Scientist: The target is a 4'-phosphopantetheinyl transferase domain-containing protein from Betaproteobacteria, or possibly one domain of it: MPERPPAALASADADALAPPAAMIPVPLWPCAVYDQARLLVFGVPLPPDTPRERARLQLRRVLRAVLAARLALAPEQLMLPRQPGRRPRLAPPHDGIGLSLAHAPGLSLLAIHLDGPVGIDLLRTAALPADWQQLARDYLGPARTRQLAALPPEHAAPAFAGHWVALEALLKCHGQPLAEWRDETERRLAACVLRPLALPGDWLGSVVLPGSGGFG

The starting design is a 64-residue minibinder: MTLEEFRRAYLGASWDDEPPPAELREALRRFGLDPDAPRSDVGRALHYREFKRLFLAEERRRRR

Backbone model:
Amino acid sequence: MPERPPAALASADADALAPPAAMIPVPLWPCAVYDQARLLVFGVPLPPDTPRERARLQLRRVLRAVLAARLALAPEQLMLPRQPGRRPRLAPPHDGIGLSLAHAPGLSLLAIHLDGPVGIDLLRTAALPADWQQLARDYLGPARTRQLAALPPEHAAPAFAGHWVALEALLKCHGQPLAEWRDETERRLAACVLRPLALPGDWLGSVVLPGSGGFG
Amino acid sequence: MTLEEFRRAYLGASWDDEPPPAELREALRRFGLDPDAPRSDVGRALHYREFKRLFLAEERRRRR
Repeated sequence: MPERPPAALASADADALAPPAAMIPVPLWPCAVYDQARLLVFGVPLPPDTPRERARLQLRRVLRAVLAARLALAPEQLMLPRQPGRRPRLAPPHDGIGLSLAHAPGLSLLAIHLDGPVGIDLLRTAALPADWQQLARDYLGPARTRQLAALPPEHAAPAFAGHWVALEALLKCHGQPLAEWRDETERRLAACVLRPLALPGDWLGSVVLPGSGGFG
Repeated sequence: MTLEEFRRAYLGASWDDEPPPAELREALRRFGLDPDAPRSDVGRALHYREFKRLFLAEERRRRR
């Protein structure tokens, strides 16, 4: 009968045989929060018709609760001022913590990176507007545009959505507004740590962290 | 405001969390665009394309 190796050797065998999926799980608050390598990721389900202001207030409340518990702080120690037109940012001394929110009808995502910037985004492929091809030409660059044009239509839309959420997550991580494609955009994408999110159905999402070398 | 200033504020990474400033909403309405119509980042990008078209057309008219 084959003998199982000891637990330590079995762990080494598991590492060699089945590396973990690259995807980040997205548990739903309040049941669980993904928390590894000082990156927190979770979803907050909200009714699809929740007004934007109510959703914003709810997400900010949840963010403060989760982060206060994670850092063993009182919520009063986490100041999250409103800054119209700017990404969410804690007041000092916690302003080094990266925050990113993404909002869609029925689901909002929150990412917290304890040691620096982070970006997160999500999109439903069923919710793509009819003329998304113009955005691919404007923002995704010639290589991705050619790839999309070569796909059957039923595959092109999800592929576009995947590229789009990756781009948006990258821009959020760097605090940059969407701008038409340049060679610099490609270099930034290649230099970042991009992780796809494990989401159900036709949801696509990505989380982005800065690369080790820094990228301009 | 310039088109570049509008783009930076309207397509900024925090737009879903913080509403755009009142100046941007007013600028959109001046061109007949509803600042609250987009429901997604993709929708907002398409909305900006239309604003840009109208903005540049008005700039051309003012320079004749």

How does it sit?

Colleague: Its first helix lies along the target loop around P177 and L178. The following binder loop, with D17, E18 and P19, meets target R56, R60 and R82. Its third helix rests V42, A45 and L46 on a hydrophobic patch around target P129, L135 and W164, with salt bridges nearby. All structures and outcomes here are predictions, and real binding may differ.

Scientist: What does E18→D/R49→Y do to the binder?

Colleague: It brings a large predicted loss, and the mutant cannot be placed reliably. In the starting design, E18 pairs with target R60 and R82, and R49 with target D138. Aspartate has less reach and tyrosine has no charge, so either edit could break those pairings.

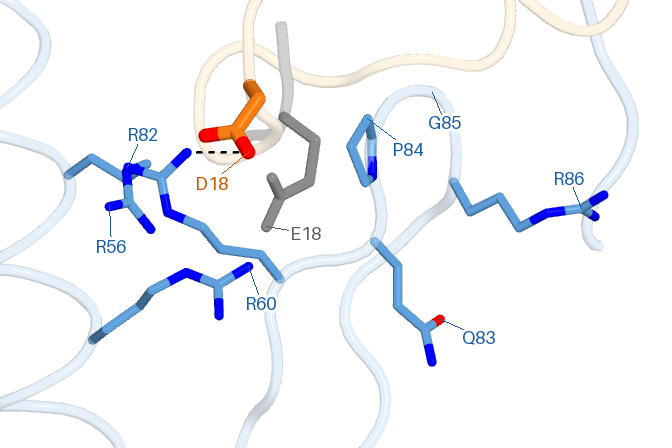
E18→D near target R60 and R82, with the old side chain gray, the new one orange and target residues blue. The close-ups each come from a single predicted structure, whose polar contacts are dashed; some don't hold up in repeat predictions, and the text doesn't count them.

Scientist: And R8→I/P19→E/K52→Y?

Colleague: Another large predicted loss, with no dependable placement. Originally, binder R8 touches target P177, P19 touches target R56, and K52 pairs with target E180. Tyrosine cannot keep that salt bridge, but the edits' effects are inseparable.

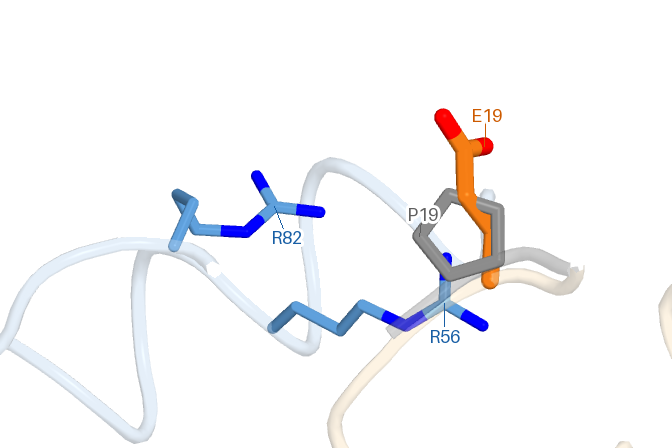
P19→E beside target R56 and R82.

Scientist: What about L11→A/D41→L/R49→I?

Colleague: The predicted loss is large, and the binding position is uncertain. Alanine trims the side chain lying against target L178, while the other edits remove the charges that pair with target K172 and D138. Any of these could contribute.

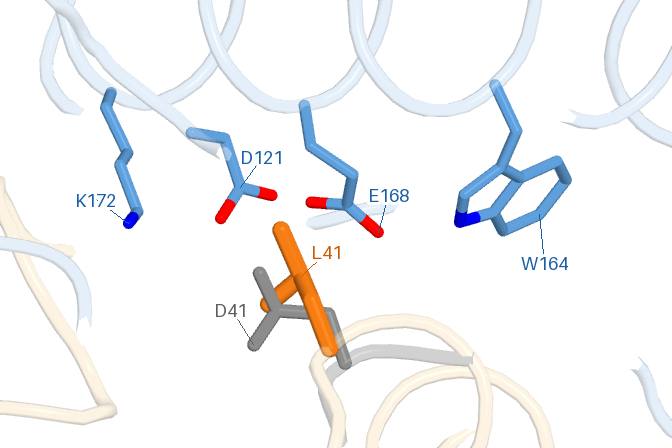
D41→L among target D121, W164, E168 and K172.

Scientist: How does A45→G/R49→E fare?

Colleague: It is a large predicted loss, again without a trustworthy complex. Glycine removes the methyl group touching target L135 and W164 and tends to destabilize helices. Glutamate probably turns attraction to target D138 into repulsion.

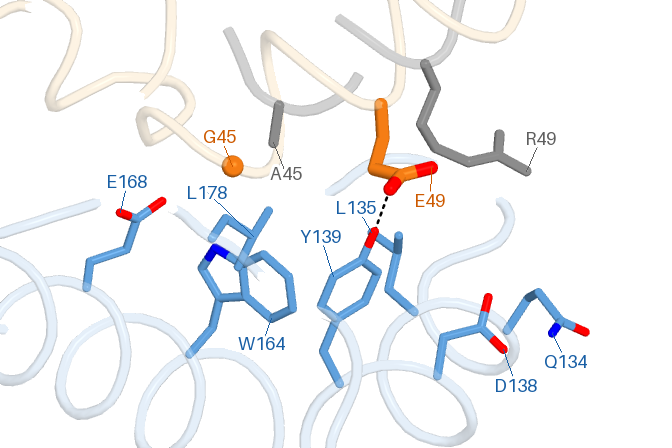
A45→G and R49→E near target L135, D138 and W164.

Scientist: Suppose the binder takes R7→I/L11→Y/S14→V.

Colleague: That gives a predicted loss. Binder R7 and S14 donate hydrogen bonds to the target backbone, at L178 and at G85 and R86 respectively. Their hydrocarbon replacements cannot, and neither keeps a lasting contact. Y11 only grazes target P177 and L178, so the first helix seems to loosen its hold.

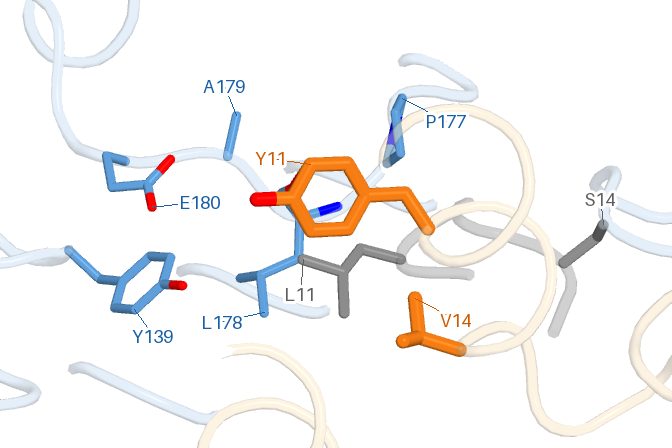
S14→V and L11→Y near target P177 and L178, with the old binder overlaid on the new pose.

Scientist: And P19→D alone?

Colleague: A predicted gain, making this mutant the current lead. Where proline merely touches target R56, aspartate forms a salt bridge, which plausibly suits this arginine-rich surface. Binder D16 also reaches target L101 through H103, although S14 gives up contacts with target G85 and R86. The earlier glutamate here came with other edits, so it doesn't show that acids differ.

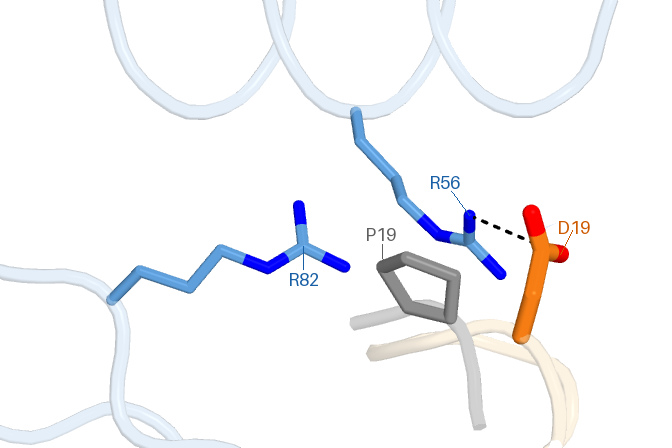
P19→D beside target R56 and R82.

Scientist: On that lead, what comes of R8→K/D41→P/L46→F?

Colleague: A large predicted loss. Binder K8 hardly reaches target P177, and F46 keeps target D131 but lacks leucine's contacts with P129 and L135. P41 still touches target E168 and removes an acid from beside other acids, but proline may distort the helix.

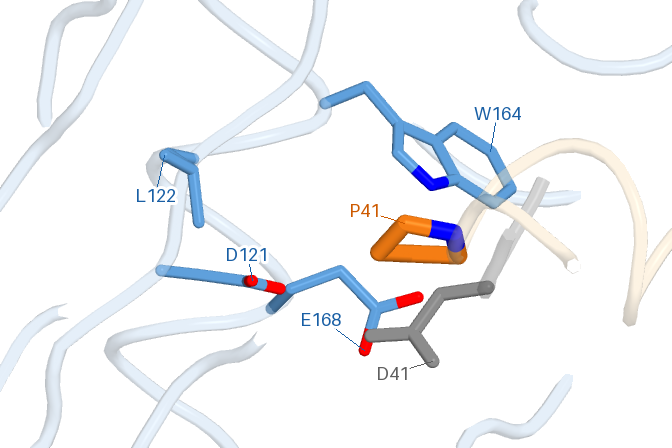
D41→P near target D121, W164 and E168.

Scientist: What happens with L11→F/S14→L?

Colleague: This pair earns a predicted gain and becomes the current lead. Binder F11 lies against target L178, though without leucine's backbone hydrogen bond. S14 only brushes target K172 in the previous lead, and L14 has no consistent partner. The binder resettles, with W15 leaving target R52 and R56 for R86, R87 and K172. That rearrangement may be the benefit, but neither edit can be credited alone.

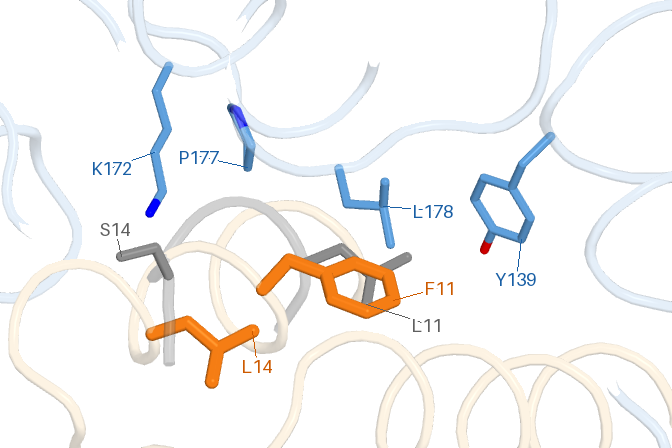
L11→F and S14→L near target Y139, K172 and L178.

Scientist: And R7→N/D41→E/L46→K?

Colleague: The prediction is a large loss. Binder N7, shorter than arginine, loses the hydrogen bond to target L178. E41 remains near target acids D121 and E168 while losing aspartate's hydrogen bond to W164. K46 drops the contacts with target P129 and L135, perhaps because a charged side chain suits them poorly.

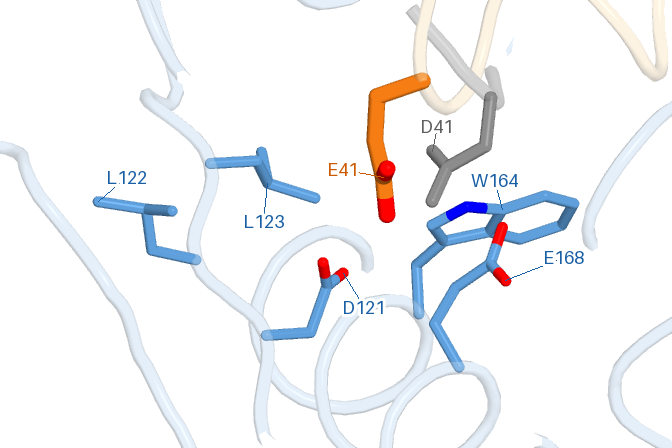
D41→E near target D121, L123, W164 and E168.

Scientist: How about F11→Y/L46→F/K52→R?

Colleague: A large predicted loss, leaving no credible arrangement to inspect. The edits add a hydroxyl near target L178, add bulk near P129 and L135, and keep a positive charge for E180. Y11 and F46 each appear in an earlier losing mutant, but never alone.

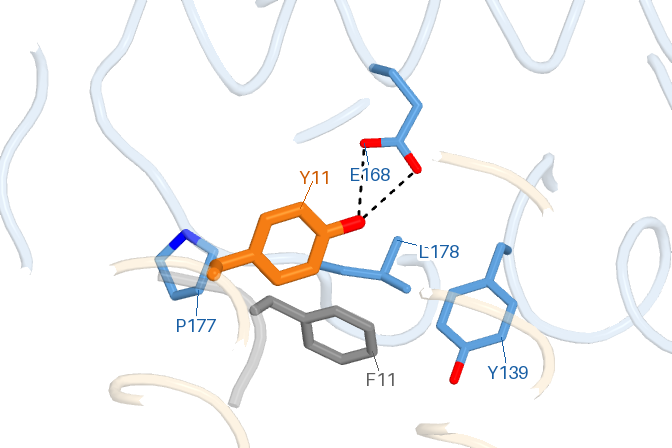
F11→Y near target Y139, P177 and L178.

Scientist: What does R8→H/V42→Y/Y48→H give?

Colleague: It gives a large predicted loss, despite some new contacts. Binder H8 still touches target P177, and H48 gains a hydrogen bond to target Y139. Y42 trades valine's contact with target L123 for F160. The binder moves, and W15 leaves target R86, R87 and K172. Tyrosine may be too bulky for valine's spot, though that is untested by itself.

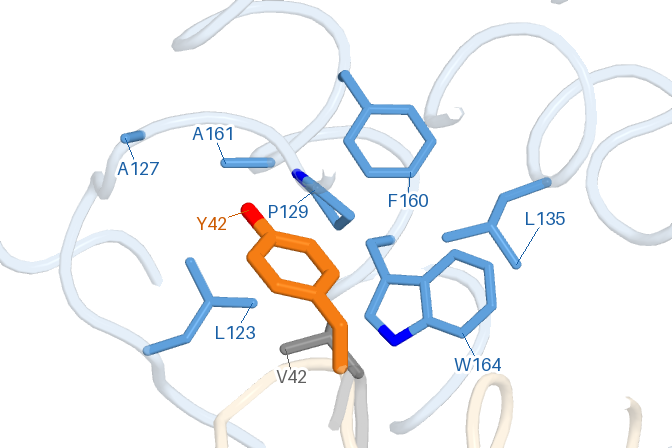
V42→Y among target L123, P129, F160 and W164.

Scientist: And just F11→M?

Colleague: That single edit causes a large predicted loss. Methionine touches target L178 just as phenylalanine does, so the direct contacts explain little. Elsewhere, binder D17, A45 and L46 lose contacts with target R52, Y139 and D131, respectively. A rigid ring may seat the binder better than a flexible chain.

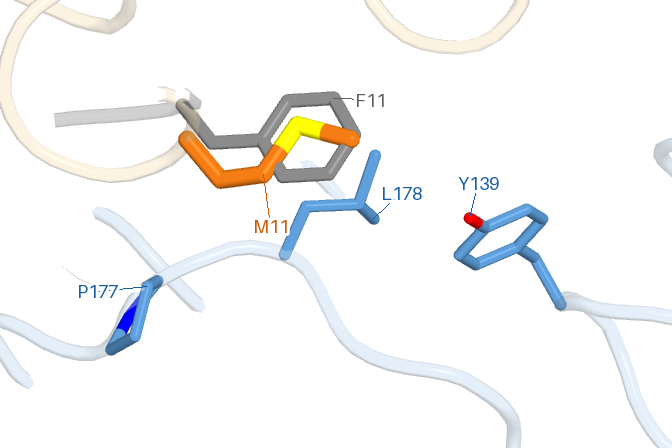
F11→M near target Y139, P177 and L178.

Scientist: What about W15→L/R39→E/R44→F?

Colleague: The result is a predicted gain, and this becomes the current lead. Binder R39 and R44 both sit near target R52, so replacing them probably relieves repulsion. F44 now rests against that arginine, a favorable partner for an aromatic ring, and E39 touches target P105. L15 gives up tryptophan's contacts with target G85 through R87, keeps K172, G175 and Q176, and adds P177. The credit belongs to the combination.

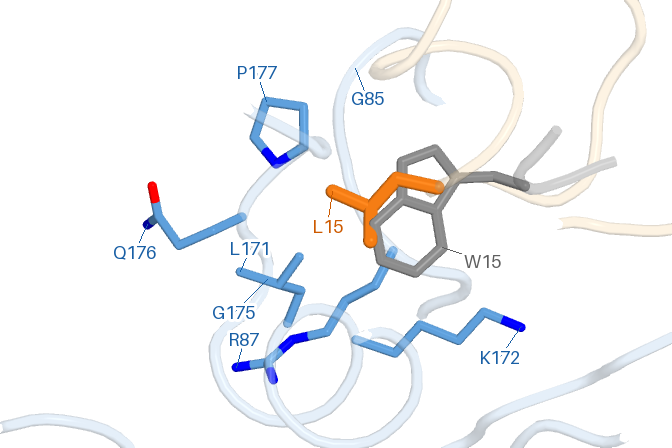
W15→L near target K172, G175, Q176 and P177.

Scientist: From there, F11→V/D16→F?

Colleague: A large predicted loss, with the binder's location unresolved. Valine is probably too small to span target P177 and L178 as F11 does in the lead. Replacing D16 also removes a negative charge beside target R60 and R86.

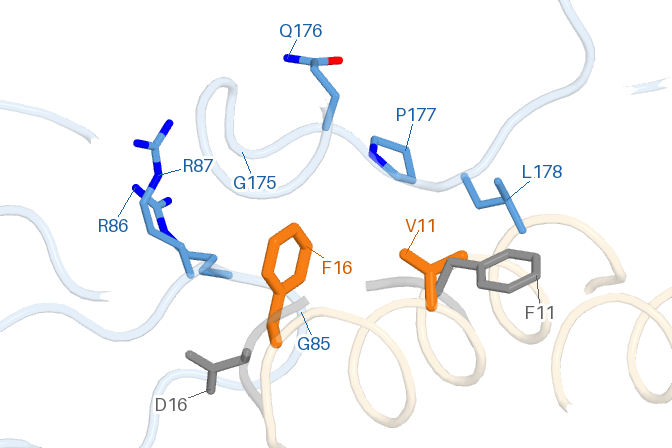
D16→F and F11→V near target R86, P177 and L178.

Scientist: And L46→M/K52→E?

Colleague: The prediction is essentially unchanged, so the current lead stays. Binder M46 keeps leucine's contact with target P129 and adds D131 and L135. E52 replaces a salt bridge to target E180 with a like-charge encounter. The effects may cancel, or both may be small.

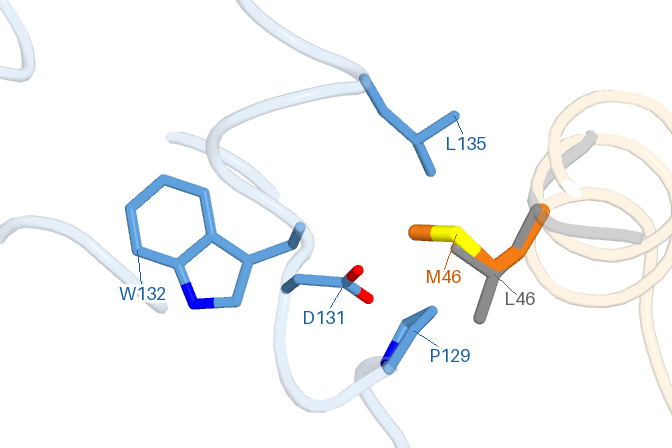
L46→M near target P129, D131 and L135.

Scientist: What follows from R7→L/L15→V?

Colleague: A large predicted loss follows. Binder L7 cannot make arginine's hydrogen bond to the backbone of target L178, and it loses touch with the target. The shorter V15 holds target K172 but no longer reaches G175 through P177. The binder also slips, breaking D41's salt bridge to target K172 and F44's contact with target R52.

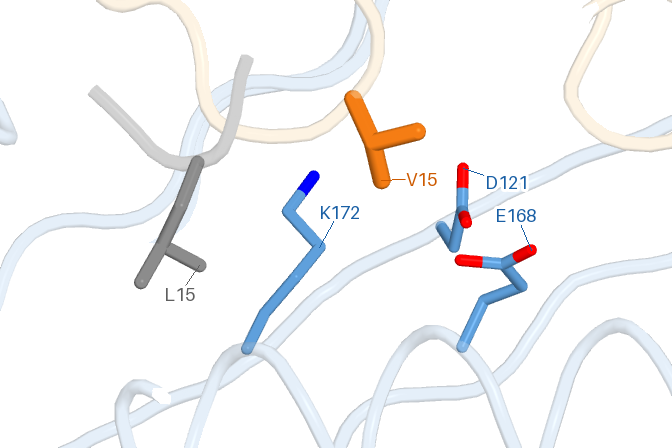
L15→V near target D121, E168 and K172, with the old binder overlaid on the new pose.

Scientist: Which design comes out best overall?

Colleague: The one carrying L11→F/S14→L/W15→L/P19→D/R39→E/R44→F, a large predicted gain over the start, with a confidently modelled interface: MTLEEFRRAYFGALLDDEDPPAELREALRRFGLDPDAPESDVGFALHYREFKRLFLAEERRRRR

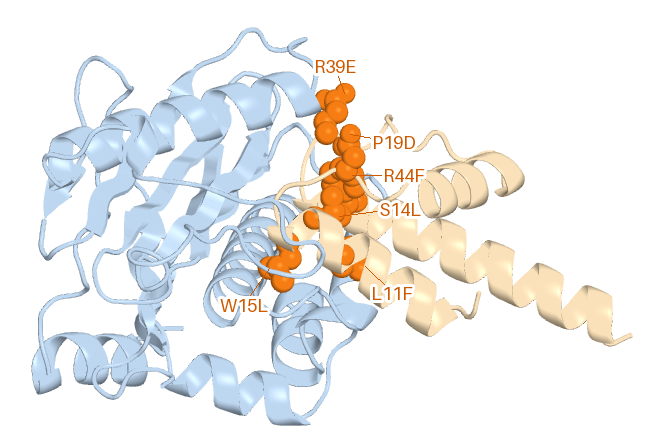
The final complex, with the target pale blue, the binder pale orange and side chains differing from the start as orange spheres.

Scientist: So what does this target want from a binder?

Colleague: The predictions favor a first helix that grips the target loop from G175 to A179, using R7 as a hydrogen-bond donor, F11 as an aromatic anchor and L15 as a medium-sized hydrophobic side chain. They favor acids at binder positions 16 through 19, facing target R56, R60, R82 and R86.

On the third helix, they favor compact V42 and A45 against target W164, leucine or perhaps methionine at 46, and F44 against target R52. Binder D41 pairs with target K172, and R49 with target D131 and D138, while binder K52 seems more negotiable.

They argue against methionine at binder position 11, positive charges near target R52, bulky rings at binder positions 42 and 46, and replacing R7, D41 or R49. Only P19→D and F11→M are tested alone, so the remaining preferences are inferred from contacts and combined edits.